# Reading a minibinder interface on pantothenate synthetase

The target is a bacterial pantothenate synthetase: MKIIKTKAEMRAWSLSERSIGHTIAFVPTMGYLHDGHLALVRAAKADQGSVAVSIYVNPTQFGPQEDFSSYPRDLARDAALLEKEGVDVLFTPETLYDKEDCVMVDPGPMQNALCGRFRPNHFRGVATVVLKLFNLVVPHSAFFGQKDAQQVAILKKMIADFDLPVRLRVVPIIREADGLALSSRNIYLSSEERRKAPSLYQALCHIRRTVEAGETDAVSVLNAARSQILADIDYLEAVEGGTLQPASVLQAGVLIAGAIRLGRTRLIDNMLLS

The starting design is a 67-residue minibinder: MSIYEYRKEYKEKLLKAKSYEEFDKIAKEFEEITRKEFPKLLPLVAVFLYFAGKNRYPEKFEDELKF

Computed backbone of the complex, before any changes:
Amino acid sequence: MKIIKTKAEMRAWSLSERSIGHTIAFVPTMGYLHDGHLALVRAAKADQGSVAVSIYVNPTQFGPQEDFSSYPRDLARDAALLEKEGVDVLFTPETLYDKEDCVMVDPGPMQNALCGRFRPNHFRGVATVVLKLFNLVVPHSAFFGQKDAQQVAILKKMIADFDLPVRLRVVPIIREADGLALSSRNIYLSSEERRKAPSLYQALCHIRRTVEAGETDAVSVLNAARSQILADIDYLEAVEGGTLQPASVLQAGVLIAGAIRLGRTRLIDNMLLS
Amino acid sequence: MSIYEYRKEYKEKLLKAKSYEEFDKIAKEFEEITRKEFPKLLPLVAVFLYFAGKNRYPEKFEDELKF
């Protein structure tokens, strides 16, 4: 595995790979890798091309109430995991933003939906760093997890609106045997909290079954499903998958997204109706 | 044999498959090995197999991954 630390070297490697007809599959991360990140890498490895992974803790997506300096970092461990996965390049820039950089990508109204209501400027930071990474890595495809559904929707919109020549690939949510979405935050759940945690997924499954049975009114269906959630609900909402605007009718293309709190732990989950 | 050695072997077999039916047989074989020897890794192997299949036989795979 090659480790690249500078913007110029990263772009030179990518252009060299493209010049000999190799495709580049890209997995952007903030590091401190877990099985969710490894699922993205494994999806990328199913392709014949080269696989690039970035590790960069992006300061522009952290709000004033978030602690950028305490974000977990272990590059040696992460590099060892990626080496075992057969990743071709690990891009670890020390600096990604130059001192005079001032232009940002604004995702517009989509950033104010769902969890974006609680994280001002977060998705502006995400869109900006991903665009920078796309211009440095020059990938043919990029892999993101459906667990971060708002991020996926915003990045799909950015690619479409700016005509970016990048195919966005979405990795489905990886779940434990009881349906709990895989997350690094699951280790903080007490035994009682861990027993209650799958209730969000159970509520999403109930919504899907109710829609399959012919009930499509979002207000009534979501209200009924809330009673199955054994946690404090930050939100449970139905939105159009492409715009994140509220959906009143539950049908194909509608995203059902929820966020709950179990003690000090916040969990998210979603389901795209098909 | 490690899961990474199996994945490398099965990736090569999957790329050489001449039909969806042959692909599906090879994929099921890798799933069965994973279920028996590495059961905790089955969801991650399923992700690999889904994308390997979607890349070659997009009409046979839905956009929603089900386990």

The site on the target combines a helical face, running from Asp35 to Ala46 and joined by Lys84 and Glu85, with a largely hydrophobic strand-and-loop patch around Phe143, Val171, Pro172 and Ile174. The binder's first helix meets the charged edge through Tyr4, Arg7 and Lys11. Its third helix lays Pro43, Leu44, Val47, Phe48 and Phe51 across the site, while its Asn55 hydrogen-bonds to the target's Arg169.

Every structure and every effect on binding here is computed, and none is measured. Each design modifies the running best, initially the starting sequence, and is compared with it.

## Tyr4Leu, Arg7Phe and Ala52Met

How would the binder fare with Tyr4Leu, Arg7Phe and Ala52Met? Far worse, the prediction says, and it cannot be placed reliably on the target.

In the first helix, Tyr4 originally lies against the target's Lys84 and Glu85 and hydrogen-bonds to Arg42 and Glu85, while Arg7 forms a salt bridge with that glutamate. Neither replacement side chain can make those polar bonds. The third helix's Ala52 only grazes the target's Ala46. This design alone cannot apportion the blame.

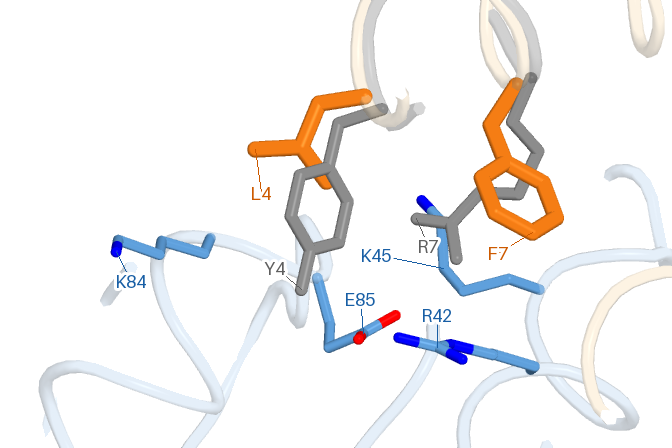
Arg7Phe and Tyr4Leu laid onto the earlier pose near the target's Arg42, Lys84 and Glu85, with old side chains gray, new ones orange and target residues blue. Here and below, any dashes link polar atoms that lie close in one sampled model; the text follows the consensus of the predictions, so the two can differ.

## Tyr4Leu

Could Tyr4Leu alone cost the binder some of its grip? Yes, the predicted grip loosens sharply, again with no dependable placement.

Leucine is hydrophobic but lacks tyrosine's reach, flat ring and hydroxyl. Those features probably suit the long, charged side chains of the target's Lys84 and Glu85.

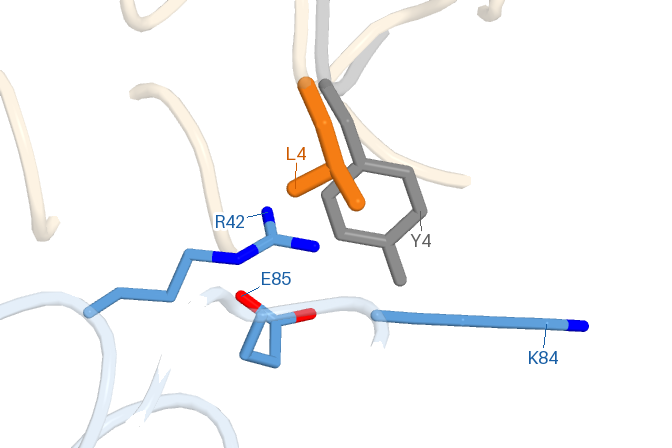
Tyr4Leu beside the target's Arg42, Lys84 and Glu85.

## Phe67Met

Is Phe67Met likely to gain or lose affinity? It is predicted to gain, and becomes the running best.

At the binder's tail, phenylalanine brushes the target's Ile173, whereas methionine brushes Arg175. The binder's Val47 also loses its packing against the target's Val171. These contacts do not explain the improvement.

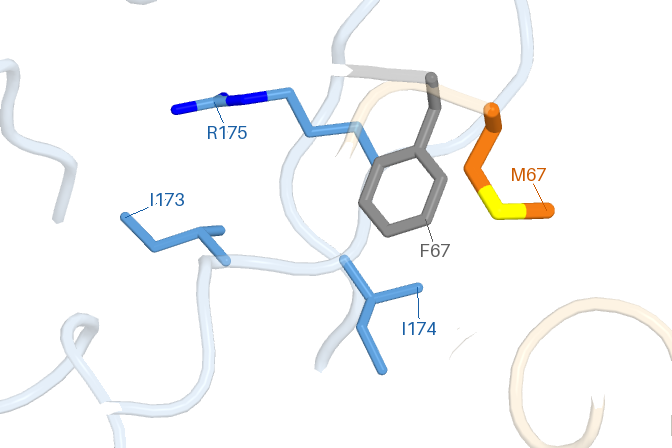
Phe67Met near the target's Ile173, Ile174 and Arg175.

## Tyr4Ser and Lys11Arg

Are Tyr4Ser and Lys11Arg bad news for binding? Yes, predicted binding suffers badly, and no trustworthy arrangement emerges.

The binder's Lys11 normally hydrogen-bonds to the backbone of the target's Lys45 and Asp47, and arginine keeps its charge in a different shape. Serine keeps a hydroxyl at position 4 but gives up the ring. Given the leucine result, losing tyrosine is the likelier cause, though arginine may contribute.

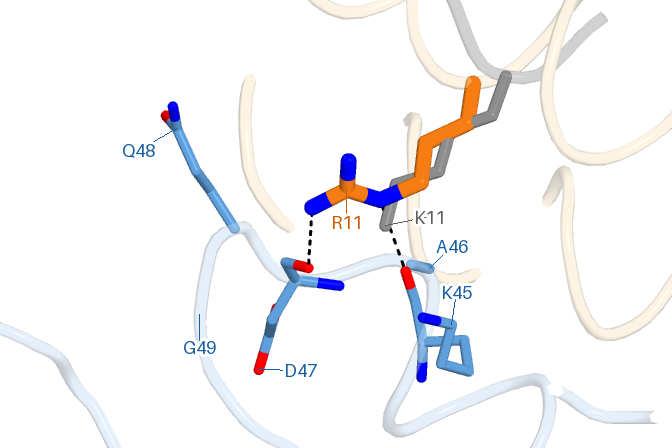
Lys11Arg beside the target's Lys45, Asp47 and Gln48.

## Leu41Glu, Tyr50Trp and Met67Phe

Were the binder to carry Leu41Glu, Tyr50Trp and Met67Phe, how would it compare? Likely far better, so all three substitutions carry forward.

In the third helix, Leu41 hardly reaches the target's Arg42, but glutamate forms a salt bridge with it. Neither residue at position 50 makes steady target contact. The restored Phe67 now rests on the target's Ile174. The binder's Arg7 gains packing against the target's Arg42, while Tyr4 loses its hydrogen bond to Glu85. Charge pairing is an appealing explanation, but the gain belongs to the group.

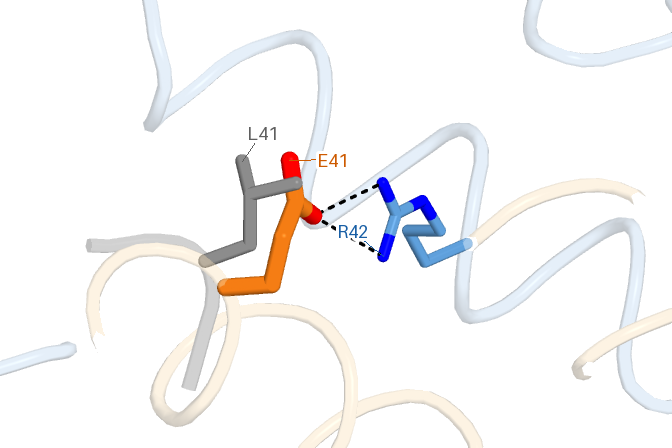
Leu41Glu next to the target's Arg42.

## Arg7Gln and Lys11Glu

Could Arg7Gln with Lys11Glu weaken the binder's hold? No, the modelled hold stays about the same, and the running best is kept.

Glutamine gives up Arg7's salt bridge and backbone hydrogen bond to the target's Glu85, but removes a positive charge near Arg42. Glutamate trades Lys11's backbone hydrogen bonds for a salt bridge with the target's Lys45, previously a like-charged neighbor. The third helix also picks up packing. Gains and losses plausibly cancel.

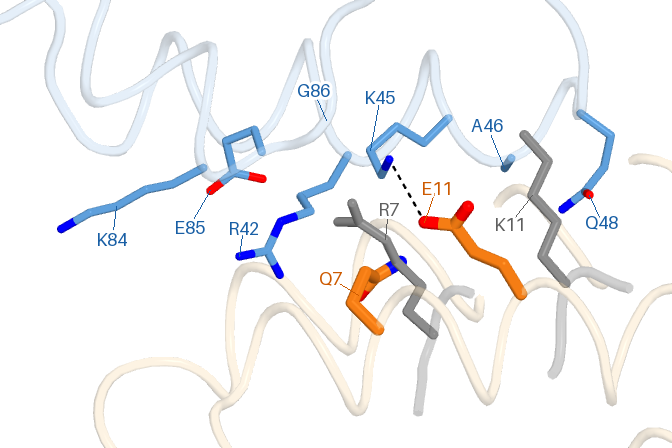
Arg7Gln and Lys11Glu among the target's Arg42, Lys45 and Glu85.

## Leu15Thr and Leu65Ser

Should Leu15Thr with Leu65Ser raise or lower affinity? The prediction is a rise, making this the running best.

In the first helix, Leu15 leans on the target's Gln48, and threonine hydrogen-bonds to it instead, a sensible match for a polar loop. In the tail, serine abandons Leu65's contact with the target's Pro172, but the binder's Phe67 takes up packing there. Its Val47 also regains the target's Val171. Either substitution could be responsible.

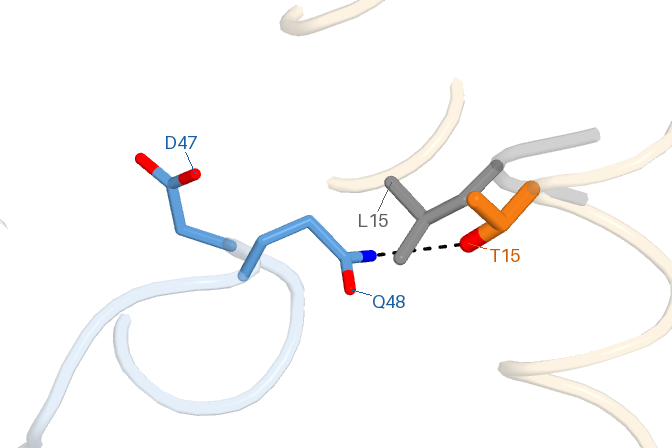
Leu15Thr beside the target's Asp47 and Gln48.

## Phe48Leu

Does Phe48Leu spell trouble for binding? Yes, computed binding falls steeply.

From the third helix, phenylalanine covers the target's Lys45 and Ala46, while leucine sits against Arg42 and Ala46. The binder's Tyr4, Arg7 and Lys11 each lose a contact, and new polar bonds from its Asn55 and Glu64 do not compensate. The broad ring may seat the binder so that its first helix can engage.

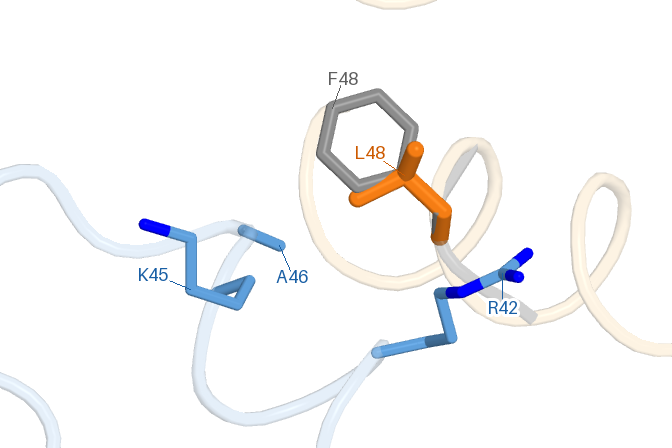
Phe48Leu against the target's Arg42, Lys45 and Ala46.

## Lys11Tyr, Asn55Glu and Phe67Trp

How would Lys11Tyr, Asn55Glu and Phe67Trp fare against the running best? Likely far worse, with the binder's position left uncertain.

The substitutions disturb Lys11's bonds to the target backbone, Asn55's hydrogen bond to the target's Arg169, and Phe67's fit against Pro172 and Ile174. Glutamate could in principle pair with that arginine, but without a credible structure no single cause can be identified.

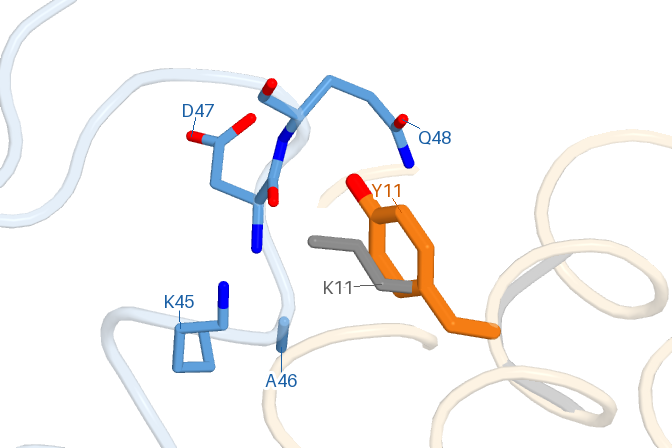
Lys11Tyr laid onto the earlier pose near the target's Lys45, Asp47 and Gln48.

## Trp50Tyr

Might Trp50Tyr loosen the binder's grip? Yes, the predicted grip weakens.

In the running best, Trp50 just reaches the target's Pro172, while tyrosine makes no lasting contact. The binder's Glu64 gains interactions with the target's Arg169 and Val170, yet the design still falls behind. This reversal suggests that tryptophan helped in the earlier trio, although its faint contact hardly explains why.

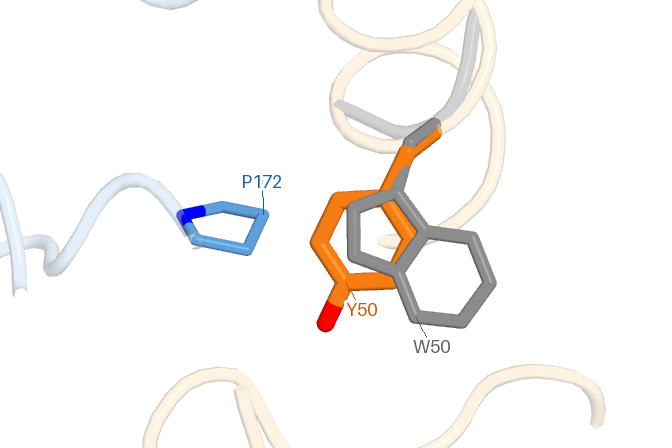
Trp50Tyr near the target's Pro172.

## Thr15Asn, Phe48Ile and Ala52Ile

Are Thr15Asn, Phe48Ile and Ala52Ile likely to add affinity or remove it? A large loss is predicted, with no convincing bound structure.

Asparagine replaces the threonine bonded to the target's Gln48, and branched isoleucines replace both the ring and the small alanine facing its Ala46. Losing the binder's Phe48 is a reasonable suspect after the leucine result, but it is not isolated here.

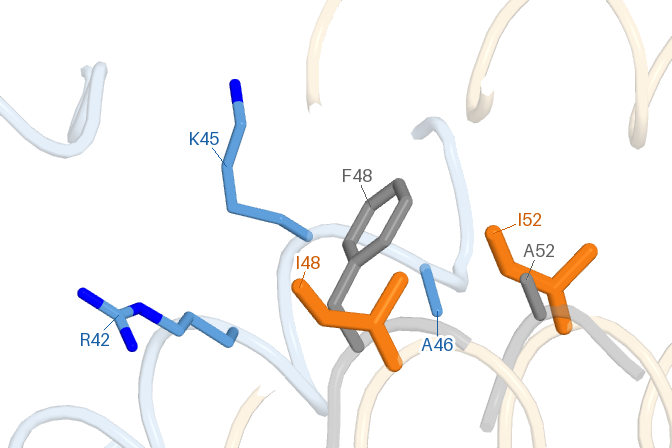
Phe48Ile and Ala52Ile near the target's Arg42, Lys45 and Ala46.

## Lys54Tyr

Is Lys54Tyr bad news for binding? Yes, modelled binding drops heavily.

In the third helix, lysine only skims the target's Arg169, and tyrosine skims both Arg167 and Arg169. The binder's Val47 loses the target's Val171, while its Arg7 and Glu64 gain contacts. These modest shifts leave the size of the drop unexplained.

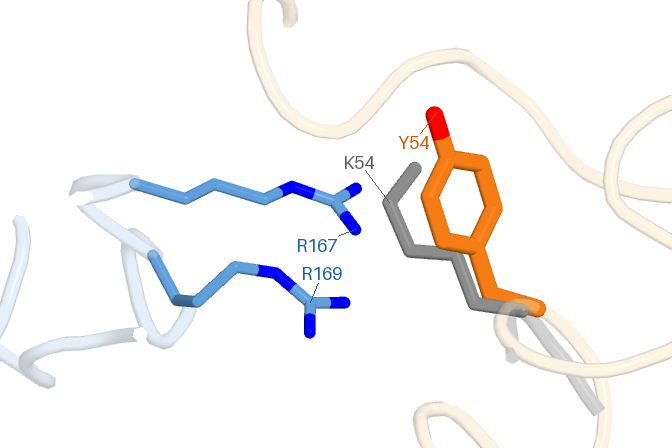
Lys54Tyr near the target's Arg167 and Arg169.

## Val45Gln and Ala52Tyr

What would Val45Gln and Ala52Tyr do to the binder? They would likely leave it far worse.

Position 45 in the third helix remains at the fringe of the target's Arg42. Tyrosine at 52 presses against the target's Ala46 and Gln48, and the binder's Asn55 finds new hydrogen bonds. However, its Tyr4 and Arg7 both lose contacts with the target's Glu85. Extra bulk at 52 may tilt the first helix away, though glutamine could share the blame.

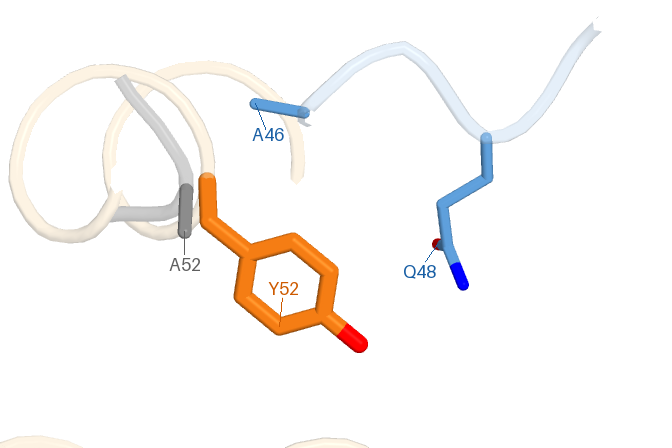
Ala52Tyr beside the target's Ala46 and Gln48.

## Phe48Lys

Could Phe48Lys cost the binder some grip? Yes, the predicted loss is severe, and the binder finds no reliable seat.

Lysine removes the ring covering the target's Lys45 and Ala46 and brings positive charge near its Arg42 and Lys45. Since uncharged leucine also fares badly, the missing ring probably matters beyond any repulsion.

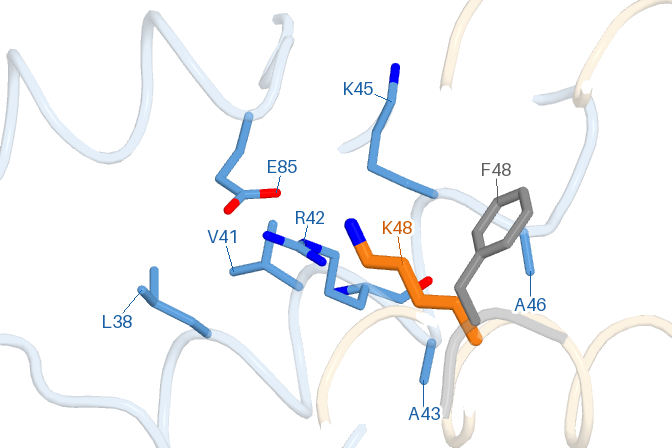
Phe48Lys laid onto the earlier pose near the target's Arg42, Lys45 and Ala46.

## Val45Ala and Ala52Lys

Will Val45Ala with Ala52Lys gain or lose affinity? It is expected to lose.

Alanine at 45, like valine, scarcely meets the target's Arg42, while lysine at 52 settles against its Ala46. The binder's Asn55, Glu64 and Lys66 gain contacts, but its Arg7 loses the hydrogen bond to the target's Glu85 backbone. Crowding at 52 again fits, without being proven.

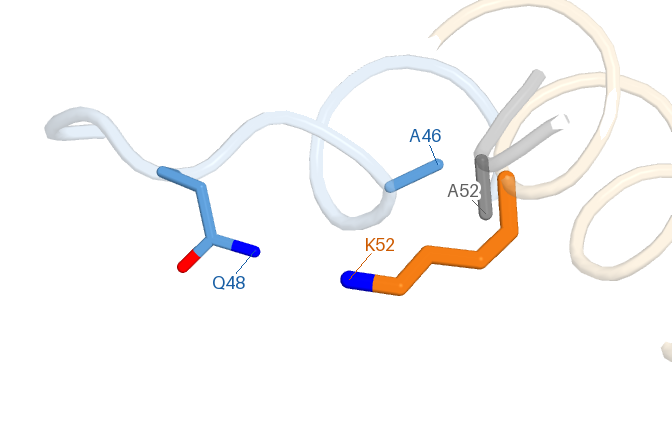
Ala52Lys beside the target's Ala46 and Gln48.

## Arg7Asn and Lys11Asn

Do Arg7Asn and Lys11Asn hurt binding? Yes, predicted binding suffers.

The short asparagine at 7 loses both bonds to the target's Glu85. The one at 11 hydrogen-bonds to the target's Gln48 instead of the Lys45 and Asp47 backbone, and the binder's Phe48 slips off Lys45. Unlike the glutamine and glutamate pair, these residues offer no replacement salt bridge, which may explain the difference.

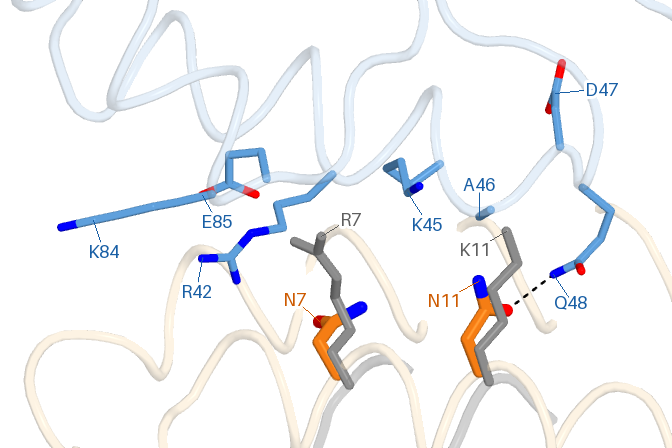
Arg7Asn and Lys11Asn near the target's Arg42, Lys45, Gln48 and Glu85.

## What this target wants

The best design overall carries Leu15Thr, Leu41Glu, Tyr50Trp and Leu65Ser, with Phe67 restored. Its interface is modelled with confidence, and it is predicted to bind far better than the start.

Its sequence is: MSIYEYRKEYKEKLTKAKSYEEFDKIAKEFEEITRKEFPKELPLVAVFLWFAGKNRYPEKFEDESKF

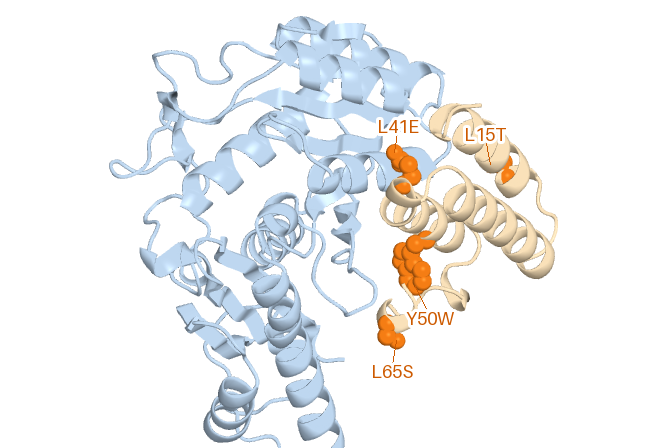
The final complex, with the target pale blue, the binder pale orange and side chains that differ from the start as orange spheres.

The predictions most clearly favor two aromatic residues on the binder: Tyr4 against the target's Lys84 and Glu85, and Phe48 over its Lys45 and Ala46. The binder's Pro43, Leu44, Val47 and Phe51 supply the remaining hydrophobic core, although none was varied. Phe67 adds cover on the target's Pro172 and Ile174, but methionine also served there.

Around that core, the favored designs match polar partners: binder Glu41 with target Arg42, Thr15 with Gln48, and Asn55 with Arg169. None of these pairings was tested alone. Binder positions 7 and 11 accept either arginine with lysine or glutamine with glutamate, and position 50 prefers tryptophan to tyrosine.

The predictions argue against losing either aromatic anchor, shortening both 7 and 11 to asparagine, or putting tyrosine at 54. Every design that enlarges Ala52 also falls behind, though always alongside other substitutions. New contacts at the rim are a poor trade when they come with a looser hold by the first helix.